Edits to a minibinder against a Mesorhizobium DUF982 protein

The binder covers two helices and the loop between them on its target, a DUF982 domain-containing protein from an unclassified Mesorhizobium. This surface is rich in alanines, with charged side chains around them.

Target sequence: MTKKSFGRPVPILVGLGFPRHVENIWQAYDVLNEWPSRGPAHKAAFDACRAGLADEVDAETVRAAFEAFARKAGILAHDVAAEIPGRHQSHCGSRRRLKCPAGHVTC

Starting design, a 70-residue minibinder: SSNSDGDDEEYTIRSLRKGAYKLVERARRKGLEEIARKMERLIRKAEEEGSIDSFLVAFSAILDLARAAS

The two are predicted to dock like this:
């Protein structure tokens, strides 16, 4: 693991399809540079990335700031799944108790 | 051991706080006591509010202080 890699990826949804896994400071920095709005959360994450690239903060601190930005921007994959209509992907209602909101059970 | 959204937010705040205090320590090692005290006040202000937004604002301000002092 490099000093710039996150211990856990930050999964984000910035388009249609599968989540992007932001795995390091460089990737987080790219996302922030693409982002159209420049609110306080964006600034905090952007400044954290710059500090991490300069070895002034560790990667886990950068990850925390970036994850917070993703949450505020509404793109954190875990939060998006919770906010989508259906909330829990109760795709077949309570069709079965296989506890498979998206497991092997198709709808 | 729940690891849902609530726990993730609290973990994020703890991680930001930990990173912020490391910057305080770094300033103190450089002999920059006034800068370190300013950083600590920013952290405590964020703790009083307790929100992730307050910690993000505080963390950004702390980084600005660190950059200005370098």
């Amino acid at each position: 693991m490099t000093k710039k890699s996150f211990g856990r990826p930050v999964p984000i949804l910035v388009g249609l399809g599968f989540p992007r896994h932001v795995e390091n400071i460089w990737q987080a920095y790219d996302v922030l540079n693409e982002w159209p709005s420049r609110g306080p959360a964006h600034k905090a994450a952007f400044d954290a990335c710059r500090a991490g690239l300069a070895d002034e903060v560790d990667a886990e601190t950068v990850r925390a700031a970036f994850e917070a930005f993703a949450r505020k921007a509404g793109i954190l994959a875990h939060d998006v799944a919770a906010e989508i209509p259906g909330r829990h992907q109760s795709h077949c209602g309570s069709r079965r108790r296989l506890k498979c909101p998206a497991g092997h059970v198709t709808c | 051991s729940s690891n849902s959204d609530g726990d993730d937010e609290e973990y994020t705040i703890r991680s930001l706080r930990k990173g912020a205090y490391k910057l305080v320590e770094r300033a103190r090692r450089k002999g920059l006591e006034e800068i370190a005290r300013k950083m600590e006040r920013l952290i405590r202000k964020a703790e009083e509010e307790g929100s992730i937004d307050s910690f993000l604002v505080a963390f950004s301000a702390i980084l600005d202080l660190a950059r200005a002092a370098s």

The binder's first and third helices lie across the target's Ala44, Ala48, Ala64, Ala65 and Ala68, with Lys43, Asp47, Asp58, Glu60 and Lys72 nearby. Every structure and outcome here comes from computation, and none has been measured. Each mutant is made from the best design so far and compared with it, and all edits are to the binder.

The first mutant combines Y11K, T12K and S60H, and is predicted to bind far more weakly. Before the edits, Thr12 rests on the target's Ala64 and hydrogen bonds to Glu67, Ser60 hydrogen bonds to the target's Lys43 and Asp47, and Tyr11 only grazes the surface. The mutant has no reliable modelled placement. Larger side chains may crowd positions 12 and 60, but the edits cannot be judged separately.

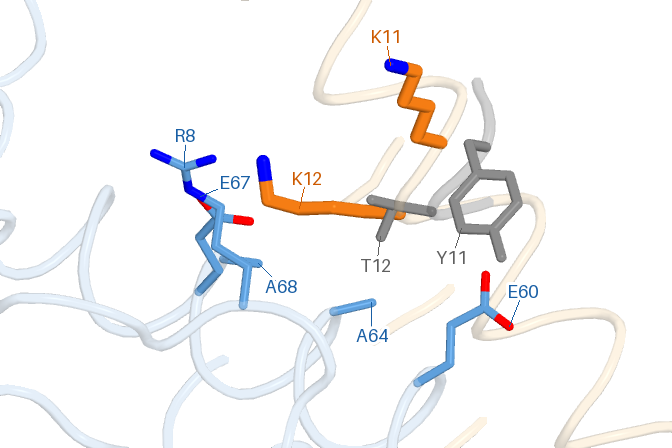
T12K and Y11K near the target's Glu60, Ala64 and Glu67, with old side chains in gray, new ones in orange and target residues in blue. Dashes in these pictures mark polar contacts in a single prediction; the discussion ignores those that don't recur across predictions.

L16E, F59M and S60N together bring a large predicted loss, again without a dependable binding position. Leu16 normally lies against the target's Ala64 and Ala65, and Phe59 against Ala48 and Thr61. Alanine methyl groups offer nothing to offset a glutamate's charge, so L16E is a plausible cause, though either companion could contribute.

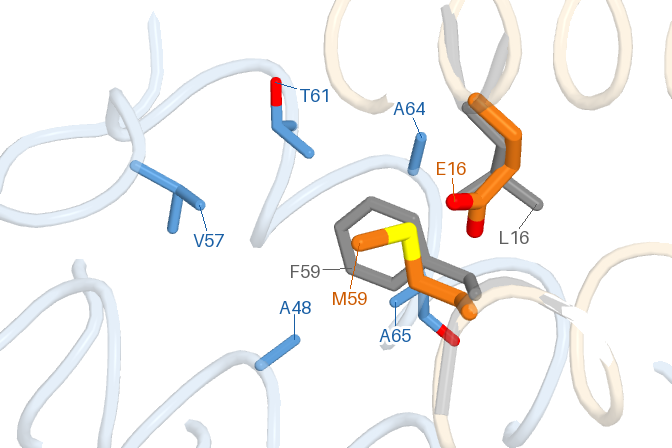
L16E and F59M, laid onto the earlier pose, beside the target's Ala48, Thr61, Ala64 and Ala65.

With E9D, R26H and D64L, the modelled interaction gets weaker. Arg26 reaches the backbone of the target's Glu56 with a hydrogen bond, and Asp64 forms a salt bridge with the target's Lys43, despite sitting near the like-charged Asp47. None of the new side chains holds a steady contact. Losing these polar links probably matters more than shortening Glu9, which hardly meets the target.

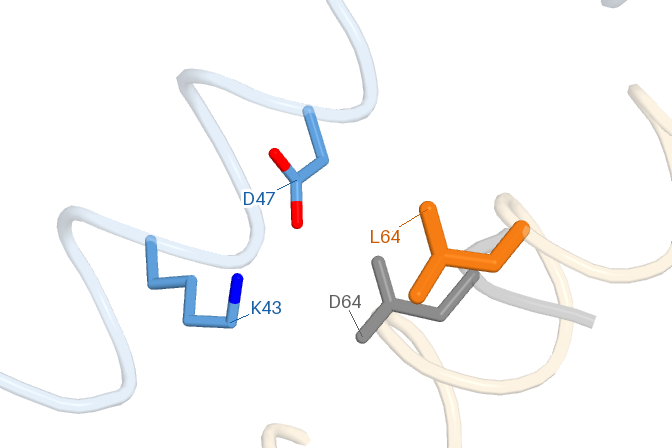
D64L beside the target's Lys43 and Asp47.

F59S on its own sharply reduces predicted binding. The phenylalanine ring in the third helix covers the target's Ala48 and Thr61, whereas serine makes no lasting contact. A small polar side chain may leave this partly nonpolar spot poorly covered.

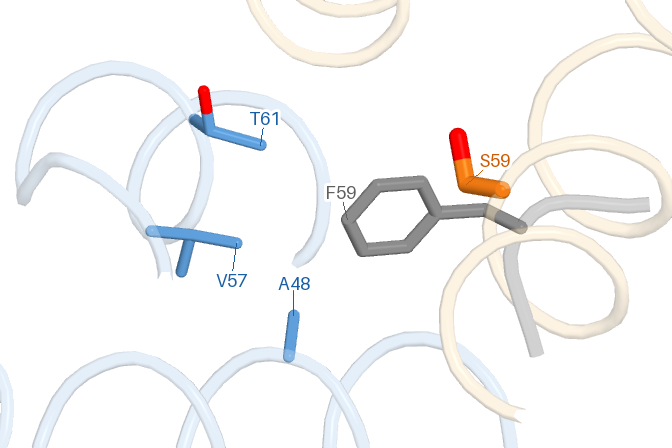
F59S near the target's Ala48, Val57 and Thr61.

For L16I, L23F and S60E, the modelled interaction is much weaker. Ile16 keeps the target's Ala64 but loses Ala65, while Phe23 adds the target's Glu56 to the old leucine's contact with Val57. Glu60 on the binder forms a salt bridge with the target's Lys43, but also brings its charge close to Asp47, formerly a hydrogen bond partner. That repulsion and the thinner packing at position 16 may outweigh the new contacts.

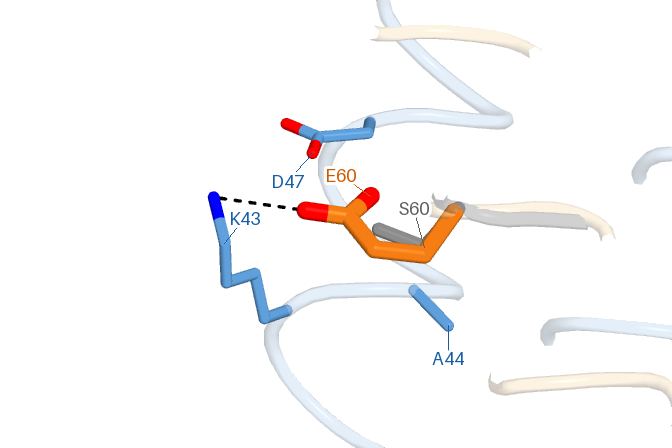
S60E among the target's Lys43, Ala44 and Asp47, with the old binder laid onto the new pose.

Another large predicted loss follows I52F, V57E and L63V. Phe52 touches the target's Lys72 as well as the isoleucine's partner, Ala68, while position 57 only brushes the target's Pro40 either way. The shorter Val63 keeps the target's Asp47 but no longer reaches Ala48. The binder's Thr12 also loses its hydrogen bond and Leu56 its contact with Ala68, suggesting a wider disturbance.

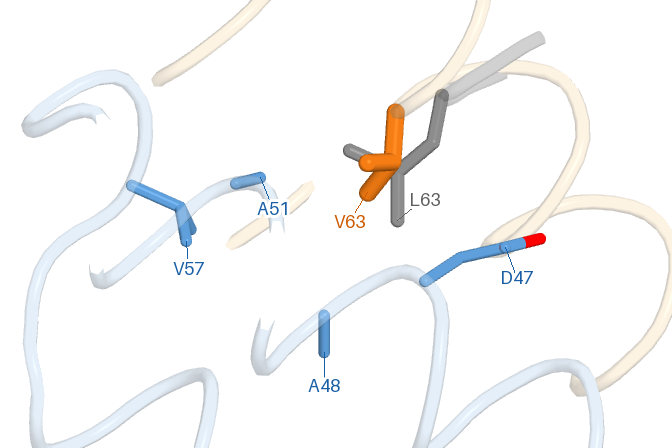
L63V near the target's Asp47, Ala48, Ala51 and Val57.

The F59V mutant is predicted to bind more tightly, and becomes the best design so far. Valine gives up the ring's contacts with the target's Ala48 and Thr61 and makes no steady ones itself. Elsewhere, the binder's Ser15 gains a hydrogen bond to the target's Glu60, while Ser60 loses its bond to Asp47. Serine at 59 also lacks contacts yet fares badly, so contacts alone do not explain this gain. Valine may let the helices settle differently while keeping some nonpolar bulk.

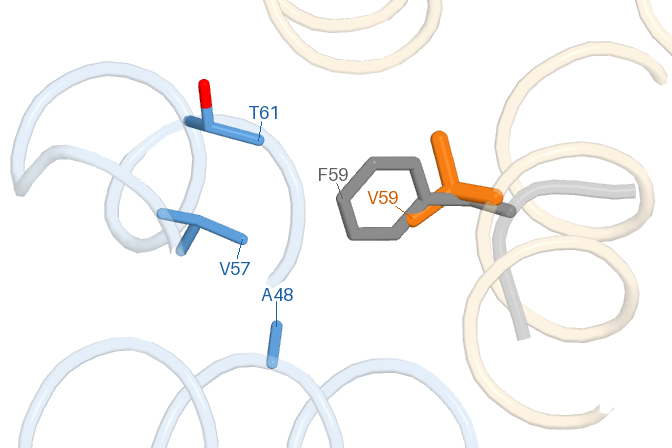
F59V near the target's Ala48, Val57 and Thr61.

Adding D8P, I52F and A66F leaves predicted binding greatly reduced. Ile52 now lies against the target's Ala68 and Arg71, and phenylalanine keeps only Ala68. Phe66 makes a new contact with the target's Glu56, and Pro8, like the aspartate, stays at the fringe. The binder shifts, with Thr12 moving from the target's Ala64 to Ala68 and both Thr12 and Ser15 losing hydrogen bonds. The added rings may be pushing it out of place.

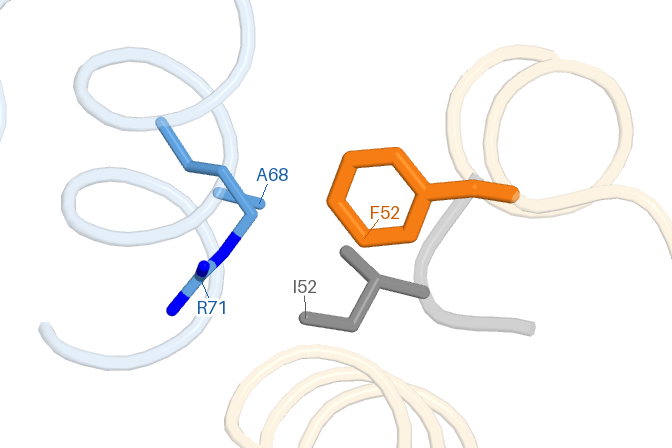
I52F beside the target's Ala68 and Arg71.

Made alone, I52F also gives a large predicted loss. The ring keeps the target's Ala68 and Arg71 and adds Lys72, and the binder's Ser60 regains its bond to Asp47. However, Ser15 loses the target's Glu60 and Leu56 loses Ala65. In this design, extra contact at one position seems to come at the expense of fit elsewhere.

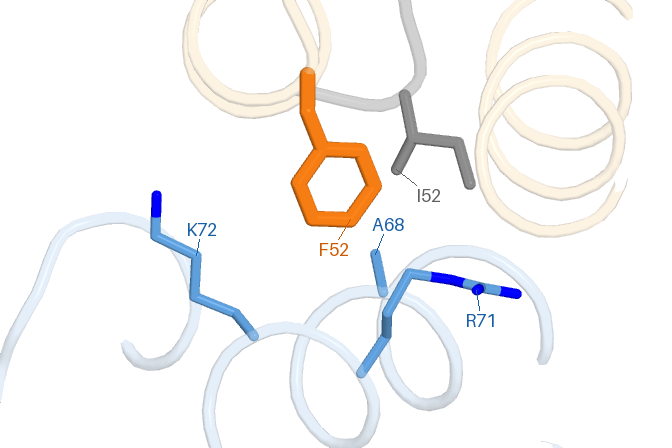
I52F with the target's Ala68, Arg71 and Lys72.

The mutant carrying L16Y, K22I and L56A is expected to bind much more weakly. The edits put a bulky ring where Leu16 meets the target's Ala64 and Ala65, remove the salt bridge from Lys22 to the target's Asp58, and trim Leu56, which spans Ala41, Ala44, Ala65 and Ala68. No trustworthy arrangement of the complex emerges, so the blame cannot be divided.

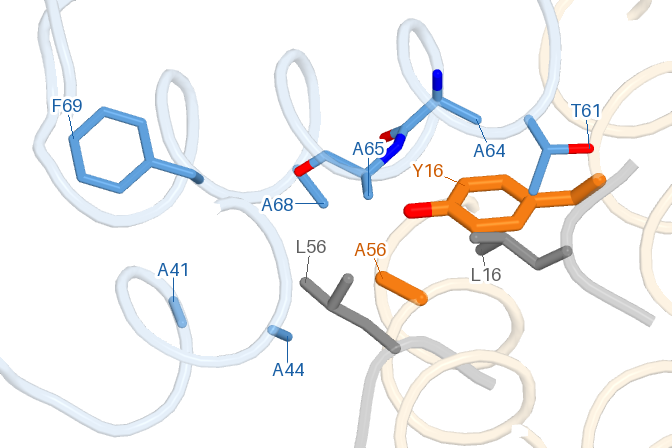
L56A and L16Y by the target's Ala41, Ala44, Ala64, Ala65 and Ala68.

Predicted binding falls steeply with D8E, E9K and L16N, and the binder's placement is again uncertain. Asp8 and Glu9 only skim the target near Arg71, whereas Leu16 sits directly on Ala64 and Ala65. An asparagine amide would find few hydrogen bond partners there, making L16N the likeliest cause.

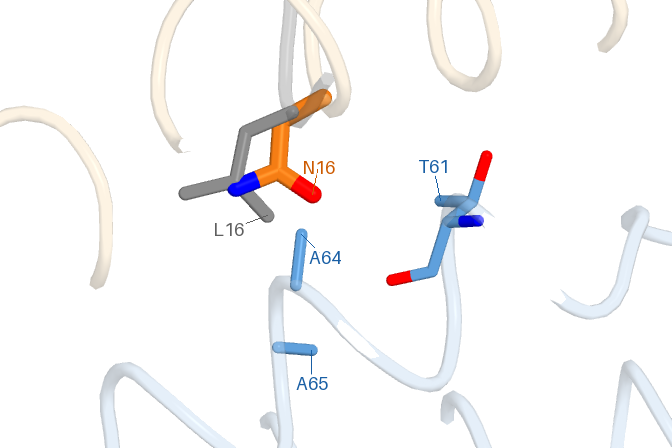
L16N, laid onto the earlier pose, near the target's Thr61, Ala64 and Ala65.

D8P, S15V and L56A produce a predicted gain, and all three are carried forward. Val15 trades the serine's hydrogen bond for packing against the target's Glu60 and Ala64. Ala56 only grazes the alanines that leucine covered, and Pro8 has no steady contact. The binder's Arg26 gains a hydrogen bond to the backbone of Glu56 and Ser60 gains one to Asp47, though Leu63 loses Ala48. Less bulk at 56 and more nonpolar surface at 15 may seat the binder better, but no edit can be credited alone. D8P and L56A both appear in earlier losses, which shows why a failed combination need not condemn each member.

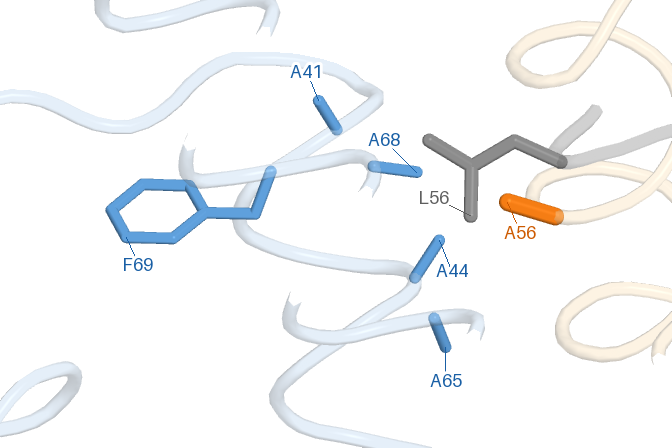
L56A facing the target's Ala41, Ala44, Ala65, Ala68 and Phe69.

I52Y leaves predicted binding essentially unchanged, and Ile52 stays. Tyrosine keeps the target's Ala68 and adds Arg71, which the binder's Glu9 now also touches. A ring is therefore tolerated here, unlike the earlier phenylalanine. The difference could lie in the hydroxyl group or in the intervening edits, including the smaller neighbor at 56.

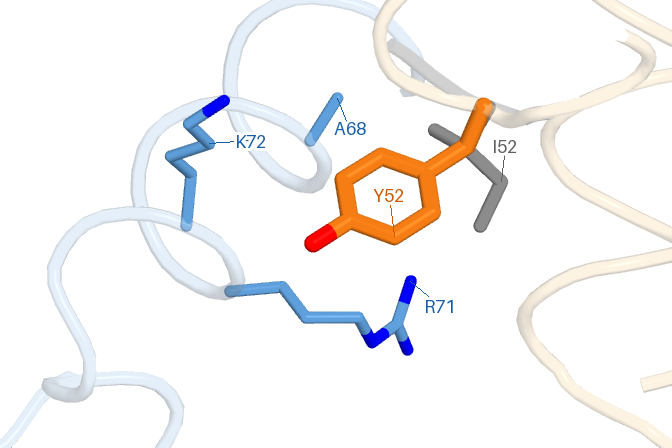
I52Y with the target's Ala68, Arg71 and Lys72.

The single edit S60F makes the modelled interaction far weaker, with no convincing docked position. Serine fits against the target's Ala44 and Asp47 and hydrogen bonds to Lys43 and Asp47. Phenylalanine's ring cannot make those bonds and is probably too large for the space.

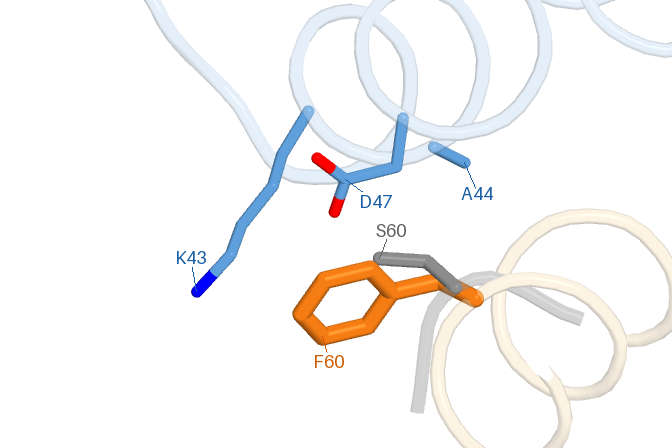
S60F among the target's Lys43, Ala44 and Asp47.

With V59H, predicted binding is improved, and the edit is kept. Histidine rests against the target's Val57 and Thr61, where valine has no steady contact. The binder's Leu23 loses Val57, and Ser60 packs less against Asp47 but keeps its hydrogen bonds. A compact, partly polar ring may suit this mixed surface, although it is never compared with phenylalanine in the same design.

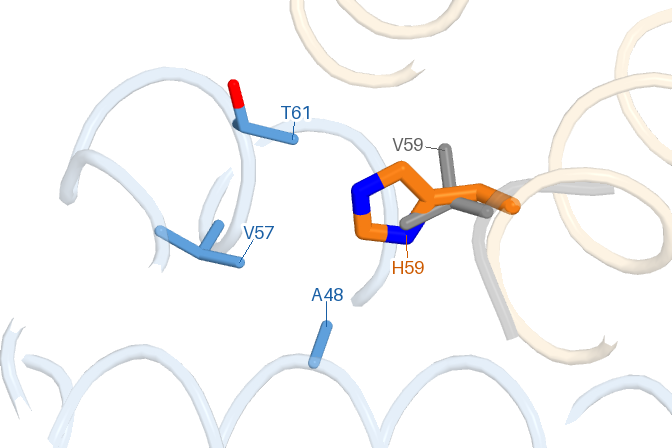
V59H near the target's Ala48, Val57 and Thr61.

Y11P, L16K and D64S give a large predicted loss and no reliable placement. The edits remove Tyr11's hydrogen bond to the target's Glu60 and Asp64's salt bridge to Lys43, and put a charge where Leu16 covers Ala64 and Ala65. Proline may also distort the first helix. Any of these could contribute.

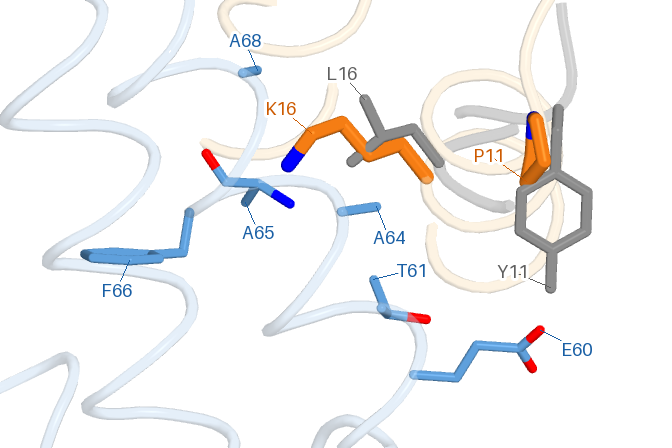
L16K and Y11P, laid onto the earlier pose, near the target's Glu60, Thr61, Ala64 and Ala65.

The best design overall carries D8P, S15V, L56A and, by way of valine, F59H. It is predicted to bind far more tightly than the starting design, and its interface is modelled with confidence.

Final design: SSNSDGDPEEYTIRVLRKGAYKLVERARRKGLEEIARKMERLIRKAEEEGSIDSFAVAHSAILDLARAAS

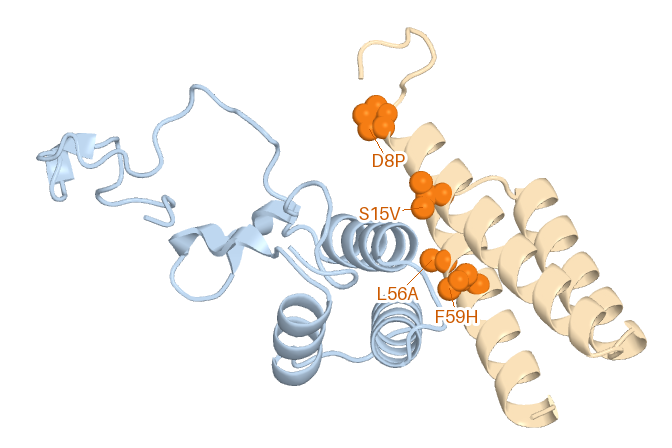
The final complex, with the target in pale blue, the binder in pale orange and side chains that differ from the start as orange spheres.

Against this target, the predictions favor modest, largely nonpolar side chains over the alanines. The binder's Thr12, Val15 and Leu16 gather on the target's Ala64, with Leu16 also reaching Ala65. Every mutant that replaces Leu16 fares much worse, although each carries other edits. On the third helix, the predictions favor a small hydrogen-bonding serine at 60, facing the target's Lys43 and Asp47, and histidine at 59, against Val57 and Thr61. Ile52 covers the target's Ala68, with tyrosine about equal, Leu63 meets Asp47 and Ala51, and alanine suffices at 56 alongside Pro8 and Val15.

Around this center, the favored design keeps polar links from the binder's Tyr11 to the target's Glu60, Lys22 to Asp58, Arg26 to the Glu56 backbone, Asp53 to Lys72 and Asp64 to Lys43. The predictions argue most directly against phenylalanine at 60, serine at 59 and, at least while Leu56 is present, phenylalanine at 52. More tentatively, they disfavor charged or polar side chains at 16 and the removal of the surrounding salt bridges.